Biochemist: The site on this Roadblock/LAMTOR2 domain-containing protein from Myxococcia mixes polar, charged and greasy groups. A nanobody must cover them while replacing the hydrogen bonds they make with water.

Target sequence: MIEEIQIPLQKICGSVDGALAATVMGFDGLPVDAYTHHEPGGELDISSLIIEFSSLLGQVKASAQMFAAGGLEEFSVRSERLTTIIRPLGEEHFIALALLPAGNTGKGRYLLRIHAPELIRFLS

Starting nanobody: QVQLVESGGGLVRTGGSLRLSCAASGSISSISQMKWYRQAPGLQREWIATITRYEPPRYASSVEGRFTGSRENEETVYLYLNNLEPEDTAVYYCEVFVGSQWKSYWGQGTQVTVSS

In silico complex, binder last:
């Protein structure tokens, strides 16, 4: 069970230039699993940042549905030292990929989309 | 809680070899990612190797070709240090990363000293 989630996390990070870490996390901010690919350096705390995003994502998801935009499919934040790409996995979880700013964001988005169905199956 | 014990360090001559081991115990059922680091006096801790169950090991360029990591079982990994040089002198640490907690656990380290 846990091994089934870890494999996609490692494959995504290994396939995306600039990948730092990936995680499957609940919207409650609790990690299901994570993989650290490279150390981010300095005082950058990726896990705490993604946990804070989980709270915001709940609000973003609710707003999209409230105003008839449908279900949230993707959320991303680009900052000077980090890019975070997030894709919901059903109603309770999401996958997040943290990248260096120069990282291959496009491939990251693609791989999160491609791996989402199998991750959703593992989580059900 | 996870506890780690590194072992296998010691004094060797330039060109020598050592095998370090890292054994994890505690309240986890399996470990999919273990990493090796080293820290020489006055320097920052340096990542050396990542040993996973599902992907080939990765190595820092400073040790690639000389160091080889392997997984013995679910709780134990080894790091084979070959063709050692005085610059490899450091305390070697293992880190176990527990993804379900997004947390790292560290051992106390094992000293490697390479003499001329």
């Amino acid at each position: 069970m846990i091994e089934e989630i870890q494999i996609p996390l490692q494959k995504i990070c290994g396939s995306v230039d600039g990948a730092l870490a990936a995680t499957v996390m609940g919207f409650d901010g609790l990690p299901v699993d994570a993989y650290t690919h490279h150390e981010p350096g300095g005082e950058l705390d990726i896990s705490s940042l993604i946990i804070e995003f989980s709270s915001l994502l709940g609000q973003v998801k609710a707003s999209a549905q409230m105003f008839a935009a449908g279900g949230l499919e993707e959320f991303s934040v680009r900052s000077e030292r980090l890019t975070t790409i997030i894709r919901p996995l059903g109603e309770e979880h999401f996958i997040a990929l943290a990248l260096l700013p120069a990282g291959n964001t496009g491939k990251g988005r693609y791989l999160l989309r491609i791996h989402a169905p199998e991750l959703i199956r593992f989580l059900s | 809680q996870v506890q780690l014990v590194e072992s296998g360090g010691g004094l060797v001559r330039t060109g020598g070899s050592l095998r370090l081991s890292c054994a994890a115990s505690g309240s986890i059922s399996s470990i999919s990612q273990m990493k090796w680091y080293r820290q020489a006096p006055g320097l920052q801790r340096e990542w050396i190797a990542t040993i996973t169950r599902y992907e080939p090991p990765r190595y820092a360029s400073s040790v690639e070709g000389r160091f080889t990591g392997s997984r013995e079982n679910e709780e134990t990994v080894y790091l084979y240090l070959n063709n050692l040089e005085p610059e490899d002198t450091a305390v070697y640490y293992c880190e176990v990363f527990v993804g379900s907690q997004w947390k790292s656990y560290w051992g106390q380290g094992t000293q490697v000293t390479v003499s001329s």

Structural biologist: All structures and binding effects here are computational predictions, not measurements. Numbering is sequential along each chain, without an antibody scheme. Each candidate is compared with the baseline, the best design so far.

Biochemist: What about the binder mutations Gln33Glu, Thr52Pro and Arg53Lys?

Structural biologist: They are predicted to be very harmful, leaving no reliable pose. In the baseline, CDR1's Gln33 hydrogen-bonds to target Thr36, while CDR2's Thr52 and Arg53 engage target Gln10 and Glu3. Glutamate lacks glutamine's side-chain donor, a possible cause.

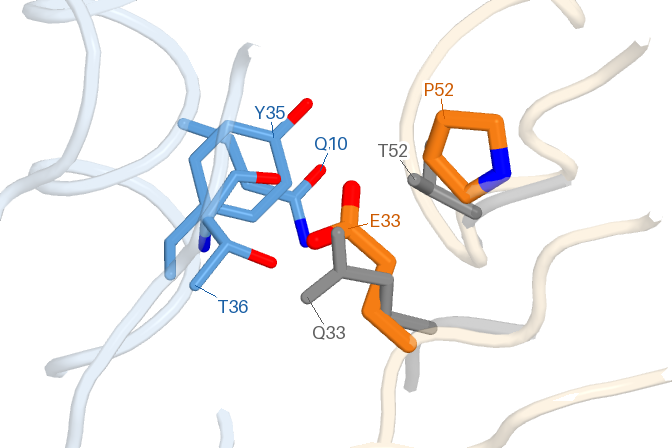
Gln33Glu and Thr52Pro overlaid on the baseline pose near target Gln10, Tyr35 and Thr36, with old side chains gray, new ones orange and target residues blue. Here and below, any dashes link polar atoms that lie close in one sampled model; a bond that most other predictions lack is treated as absent in the text.

Biochemist: And Tyr54Ile, Arg58Gln and Gly99Phe?

Structural biologist: The modelled interface deteriorates sharply, with no dependable placement. Tyr54 normally lies along the target helix, Arg58 bonds to target His37's backbone, and CDR3's Gly99 pairs backbones with target Ala34. Phenylalanine may crowd that close approach.

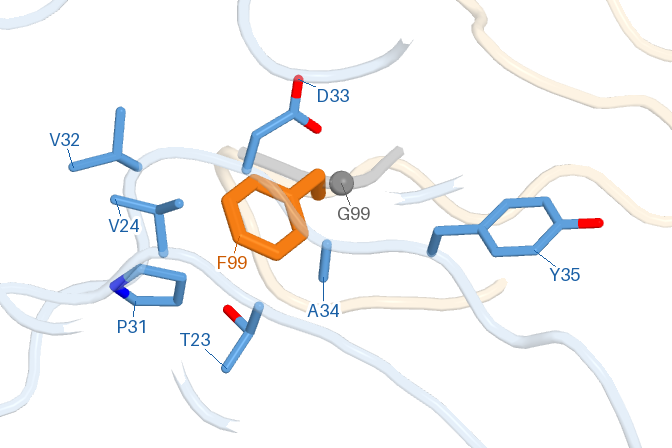
Gly99Phe overlaid on the baseline pose near target Val32, Asp33 and Ala34.

Biochemist: How do Ser30Asp, Tyr54Leu, Phe97Leu and Trp102Asp fare?

Structural biologist: They are far inferior by the score, and the pose is uncertain. Three contacting rings disappear, including Phe97 against the target strand and Trp102 against target Met25, Ile46 and Ile50. Aspartate probably suits that greasy patch poorly.

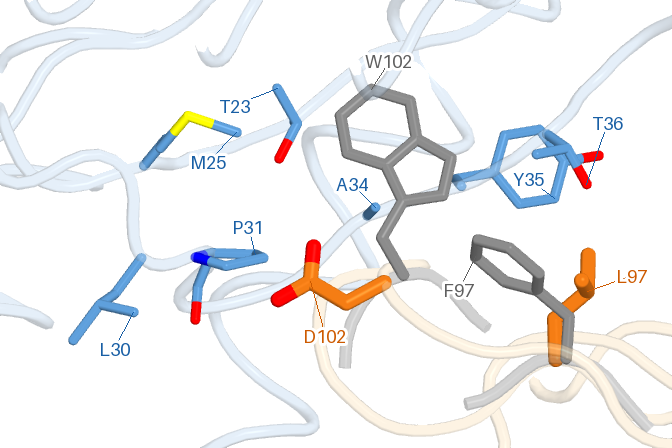
Trp102Asp and Phe97Leu overlaid on the baseline pose near target Met25, Ala34 and Tyr35.

Biochemist: Suppose we take Ser32Val, Tyr54Phe, Gly99Pro and Ser100Lys?

Structural biologist: That set is predicted to be very harmful, with no trustworthy pose. Ser32 had rested against target Gln6. Proline lacks a backbone NH and restricts the loop, which could disrupt Gly99's pairing with target Ala34.

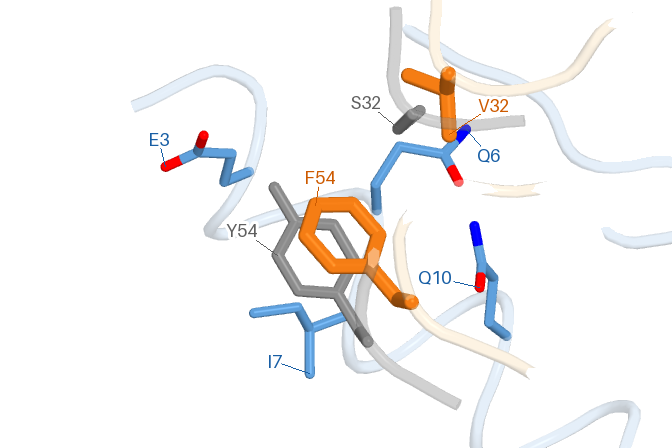
Tyr54Phe and Ser32Val beside target Glu3, Gln6, Ile7 and Gln10.

Biochemist: What happens with Ser30Arg, Met34Arg and Val98Ile?

Structural biologist: The modelled interface improves, and this becomes the baseline. None of these positions had steady contact, and now only Arg30 grazes target Ile2. Binder Tyr37 gains packing against target Glu39, while binder Lys35 loses its salt bridge there. The contacts don't explain the gain.

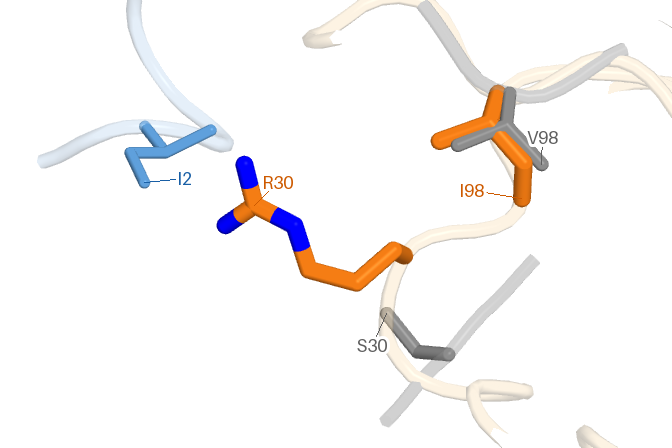
Ser30Arg and Val98Ile, with the old binder overlaid on the new pose and target Ile2 shown.

Biochemist: From there, Ser32Asn, Thr52Val and Gly99Tyr?

Structural biologist: The candidate is far inferior by the score and finds no convincing pose. Valine cannot make Thr52's side-chain hydrogen bond to target Gln10, and tyrosine may not fit where Gly99 meets the target strand.

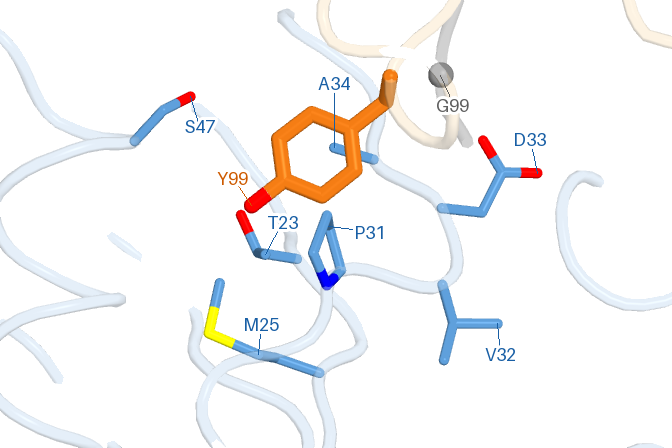
Gly99Tyr near target Pro31, Val32, Asp33 and Ala34.

Biochemist: What about Lys35Met with Phe97Met?

Structural biologist: The modelled interface deteriorates badly. Lys35's hydrogen bond to target Thr36 goes, and its replacement only brushes target Glu39. Met97 still touches target Thr36 but loses Ala34, and binder Gln33 also loses a bond to that threonine. Methionine seems a poor partner for this polar spot.

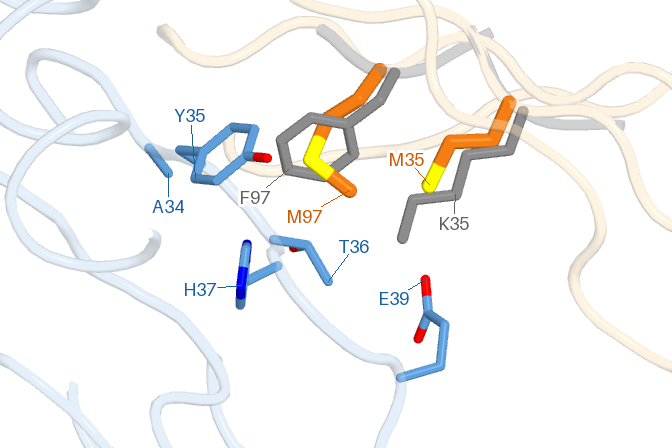
Phe97Met and Lys35Met near target Ala34, Thr36 and Glu39.

Biochemist: And Lys35Arg, Glu55Asp, Phe97Asp and Ser100Tyr?

Structural biologist: They are predicted to be strongly harmful, and no pose is credible. Arginine keeps the charge, but the shorter Asp55 may fall short of target Gln10, and Asp97 puts a carboxylate where a ring covered target Ala34 and Thr36.

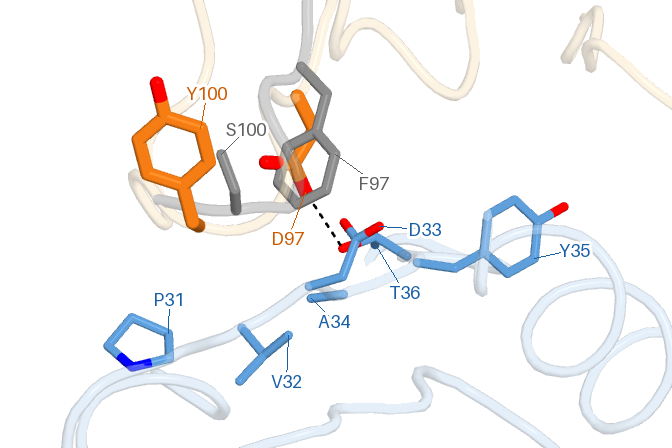
Ser100Tyr and Phe97Asp along target Pro31 to Thr36.

Biochemist: How about Arg53His, Arg58Lys and Ser100Trp?

Structural biologist: By the score they are far inferior, with the placement unresolved. Mostly neutral histidine would struggle to maintain Arg53's salt bridge with target Glu3. Tryptophan also adds bulk where Ser100 only skimmed the target.

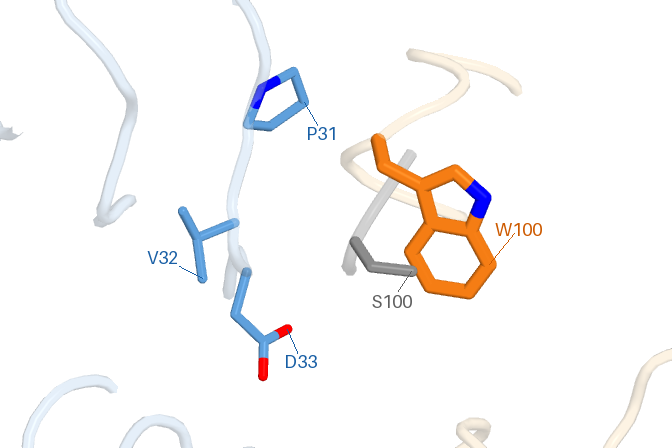
Ser100Trp overlaid on the baseline pose near target Pro31, Val32 and Asp33.

Biochemist: What do Arg30Glu, Arg58His and Gly99Phe do?

Structural biologist: The modelled interface deteriorates severely, leaving the pose in doubt. Arg30 made little contact, but Arg58 held target His37. Phenylalanine again replaces the glycine beside target Ala34, so crowding is plausible, though never isolated.

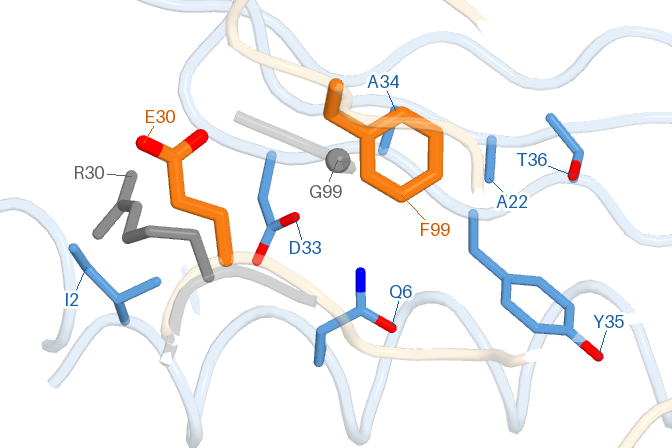
Gly99Phe and Arg30Glu overlaid on the baseline pose, with target Ile2, Asp33 and Ala34.

Biochemist: And Glu95Lys with Ser100Asp?

Structural biologist: The pair is predicted to be very harmful, without a reliable pose. Lys95 should relieve Glu95's like-charge encounter with target Glu39, but Asp100 may create another with target Asp33. Their effects can't be separated.

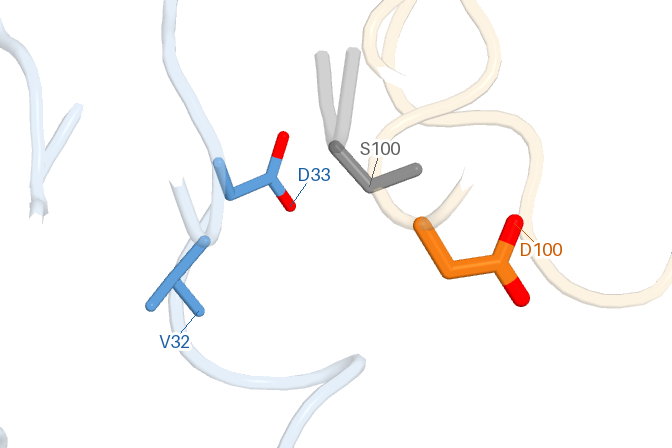
Ser100Asp beside target Val32 and Asp33.

Biochemist: What about Ile28Thr, Thr52Pro, Arg53Lys and Arg58Ser?

Structural biologist: This candidate is far superior by the score and becomes the baseline. The pose shifts. Pro52 gives up threonine's hydrogen bond but packs against target Gln10 and Tyr35. Lys53 trades the Glu3 salt bridge for a backbone bond to target Gln10, Ser58 retains the contacts with target His37, and position 28 stays uninvolved.

Binder Arg30 now pairs with target Glu3, and binder Ser32's backbone bonds to target Gln10, apparently outweighing lost bonds to target Thr36. Pro52 and Lys53 also accompanied Gln33Glu in the first candidate, so context evidently matters.

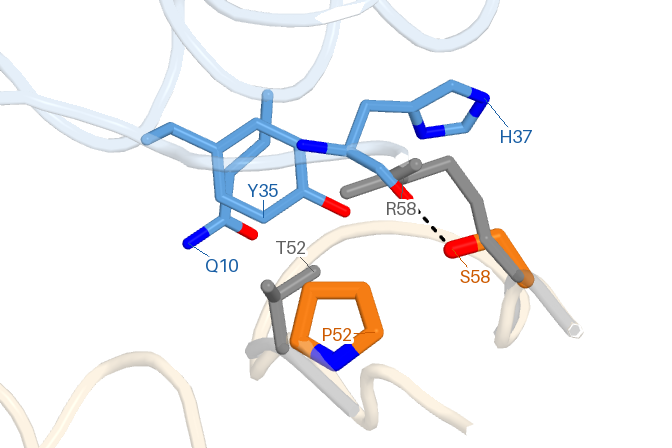
Arg58Ser and Thr52Pro near target Gln10, Tyr35 and His37, with the old binder overlaid on the new pose.

Biochemist: On that baseline, Ser29Phe, Gln33Leu, Pro52Leu and Gly99Glu?

Structural biologist: The modelled interface deteriorates greatly, with no settled pose. Leucine cannot reproduce Gln33's hydrogen bonds to the backbone of target Ala34 and Thr36. Pro52's compact ring goes too, and Glu99 brings negative charge near target Asp33.

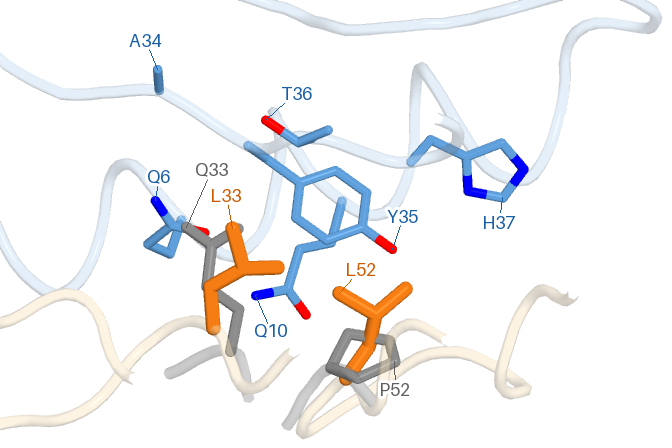
Gln33Leu and Pro52Leu overlaid on the baseline pose near target Gln10, Ala34, Tyr35 and Thr36.

Biochemist: And Ser29Arg with Gln33Tyr?

Structural biologist: They are predicted to be helpful and are carried forward. Tyr33 keeps glutamine's bonds to the target backbone and its packing on target Tyr35, while also reaching target Gln6. Binder Lys35 gains packing on target Thr36. Position 29 makes no steady contact either way, so tyrosine is the likelier contributor.

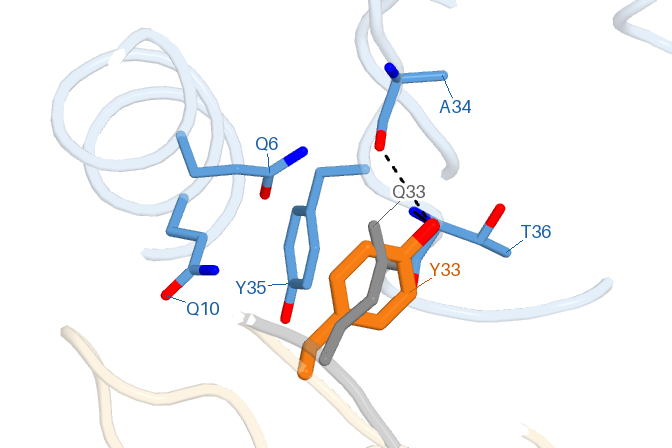
Gln33Tyr among target Gln6, Ala34, Tyr35 and Thr36.

Biochemist: How do Ser32Val, Tyr33Met, Glu55Pro and Phe97Tyr compare?

Structural biologist: They are far inferior by the score, and the pose moves. Val32 loses serine's hydrogen bond to target Gln6, Met33 keeps only target Tyr35, and Pro55 leaves target Gln10 and Lys11. Position 97 loses its faint contact. CDR2 gains other packing on the helix, seemingly too little to offset these losses and broken bonds to target Thr36 and Glu39.

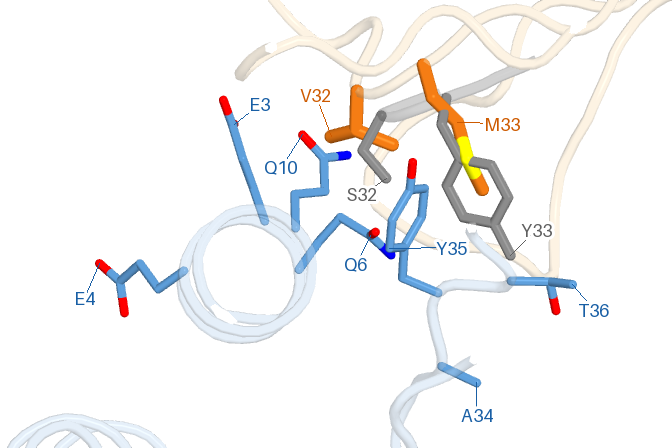
Tyr33Met and Ser32Val near target Glu3, Gln6, Gln10 and Tyr35.

Biochemist: What about Tyr33Phe, Tyr54Phe and Ser58Leu?

Structural biologist: They are predicted to be harmful. Phe54 preserves tyrosine's contacts. Phe33 still packs but, lacking the hydroxyl, no longer bonds to target Ala34 and Thr36. Leu58 exchanges a bond to target His37 for packing, and binder Thr50 loses its bond to target Thr36. Packing apparently doesn't replace these hydrogen bonds.

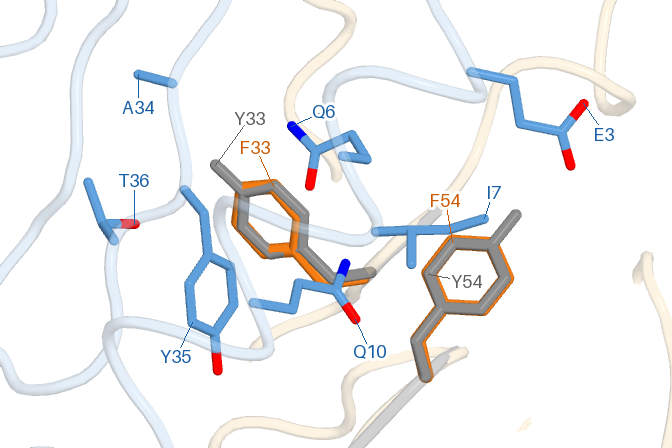
Tyr33Phe and Tyr54Phe near target Gln6, Gln10, Ala34 and Thr36.

Biochemist: Which design is best overall?

Structural biologist: The one carrying Ile28Thr, Ser29Arg, Ser30Arg, Gln33Tyr, Met34Arg, Thr52Pro, Arg53Lys, Arg58Ser and Val98Ile. It is far superior to the start by the score, with a confidently predicted interface.

Final nanobody: QVQLVESGGGLVRTGGSLRLSCAASGSTRRISYRKWYRQAPGLQREWIATIPKYEPPSYASSVEGRFTGSRENEETVYLYLNNLEPEDTAVYYCEVFIGSQWKSYWGQGTQVTVSS

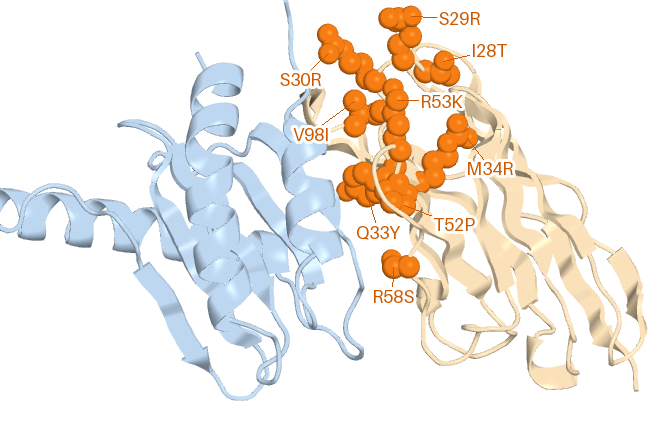
The final complex, with the target pale blue, the binder pale orange and the changed side chains as orange spheres.

Biochemist: So what does this target want?

Structural biologist: The predictions favor hydrogen bonds to the target backbone at Ala34, Thr36 and His37, supplied by binder Tyr33, Thr50 and Ser58. Against the helix, they favor small polar Ser32, compact Pro52 and an aromatic ring at binder position 54, with surrounding binder backbone bonding to target Gln10. Binder Lys35 and Tyr37 provide charge and a hydroxyl for target Glu39, while binder Trp102 covers target Pro31 to Ala34.

They disfavor purely greasy side chains at binder positions 33, 35 and 58, replacing Gly99, and acids near target Asp33. Every candidate combines mutations, so these individual preferences remain inferences.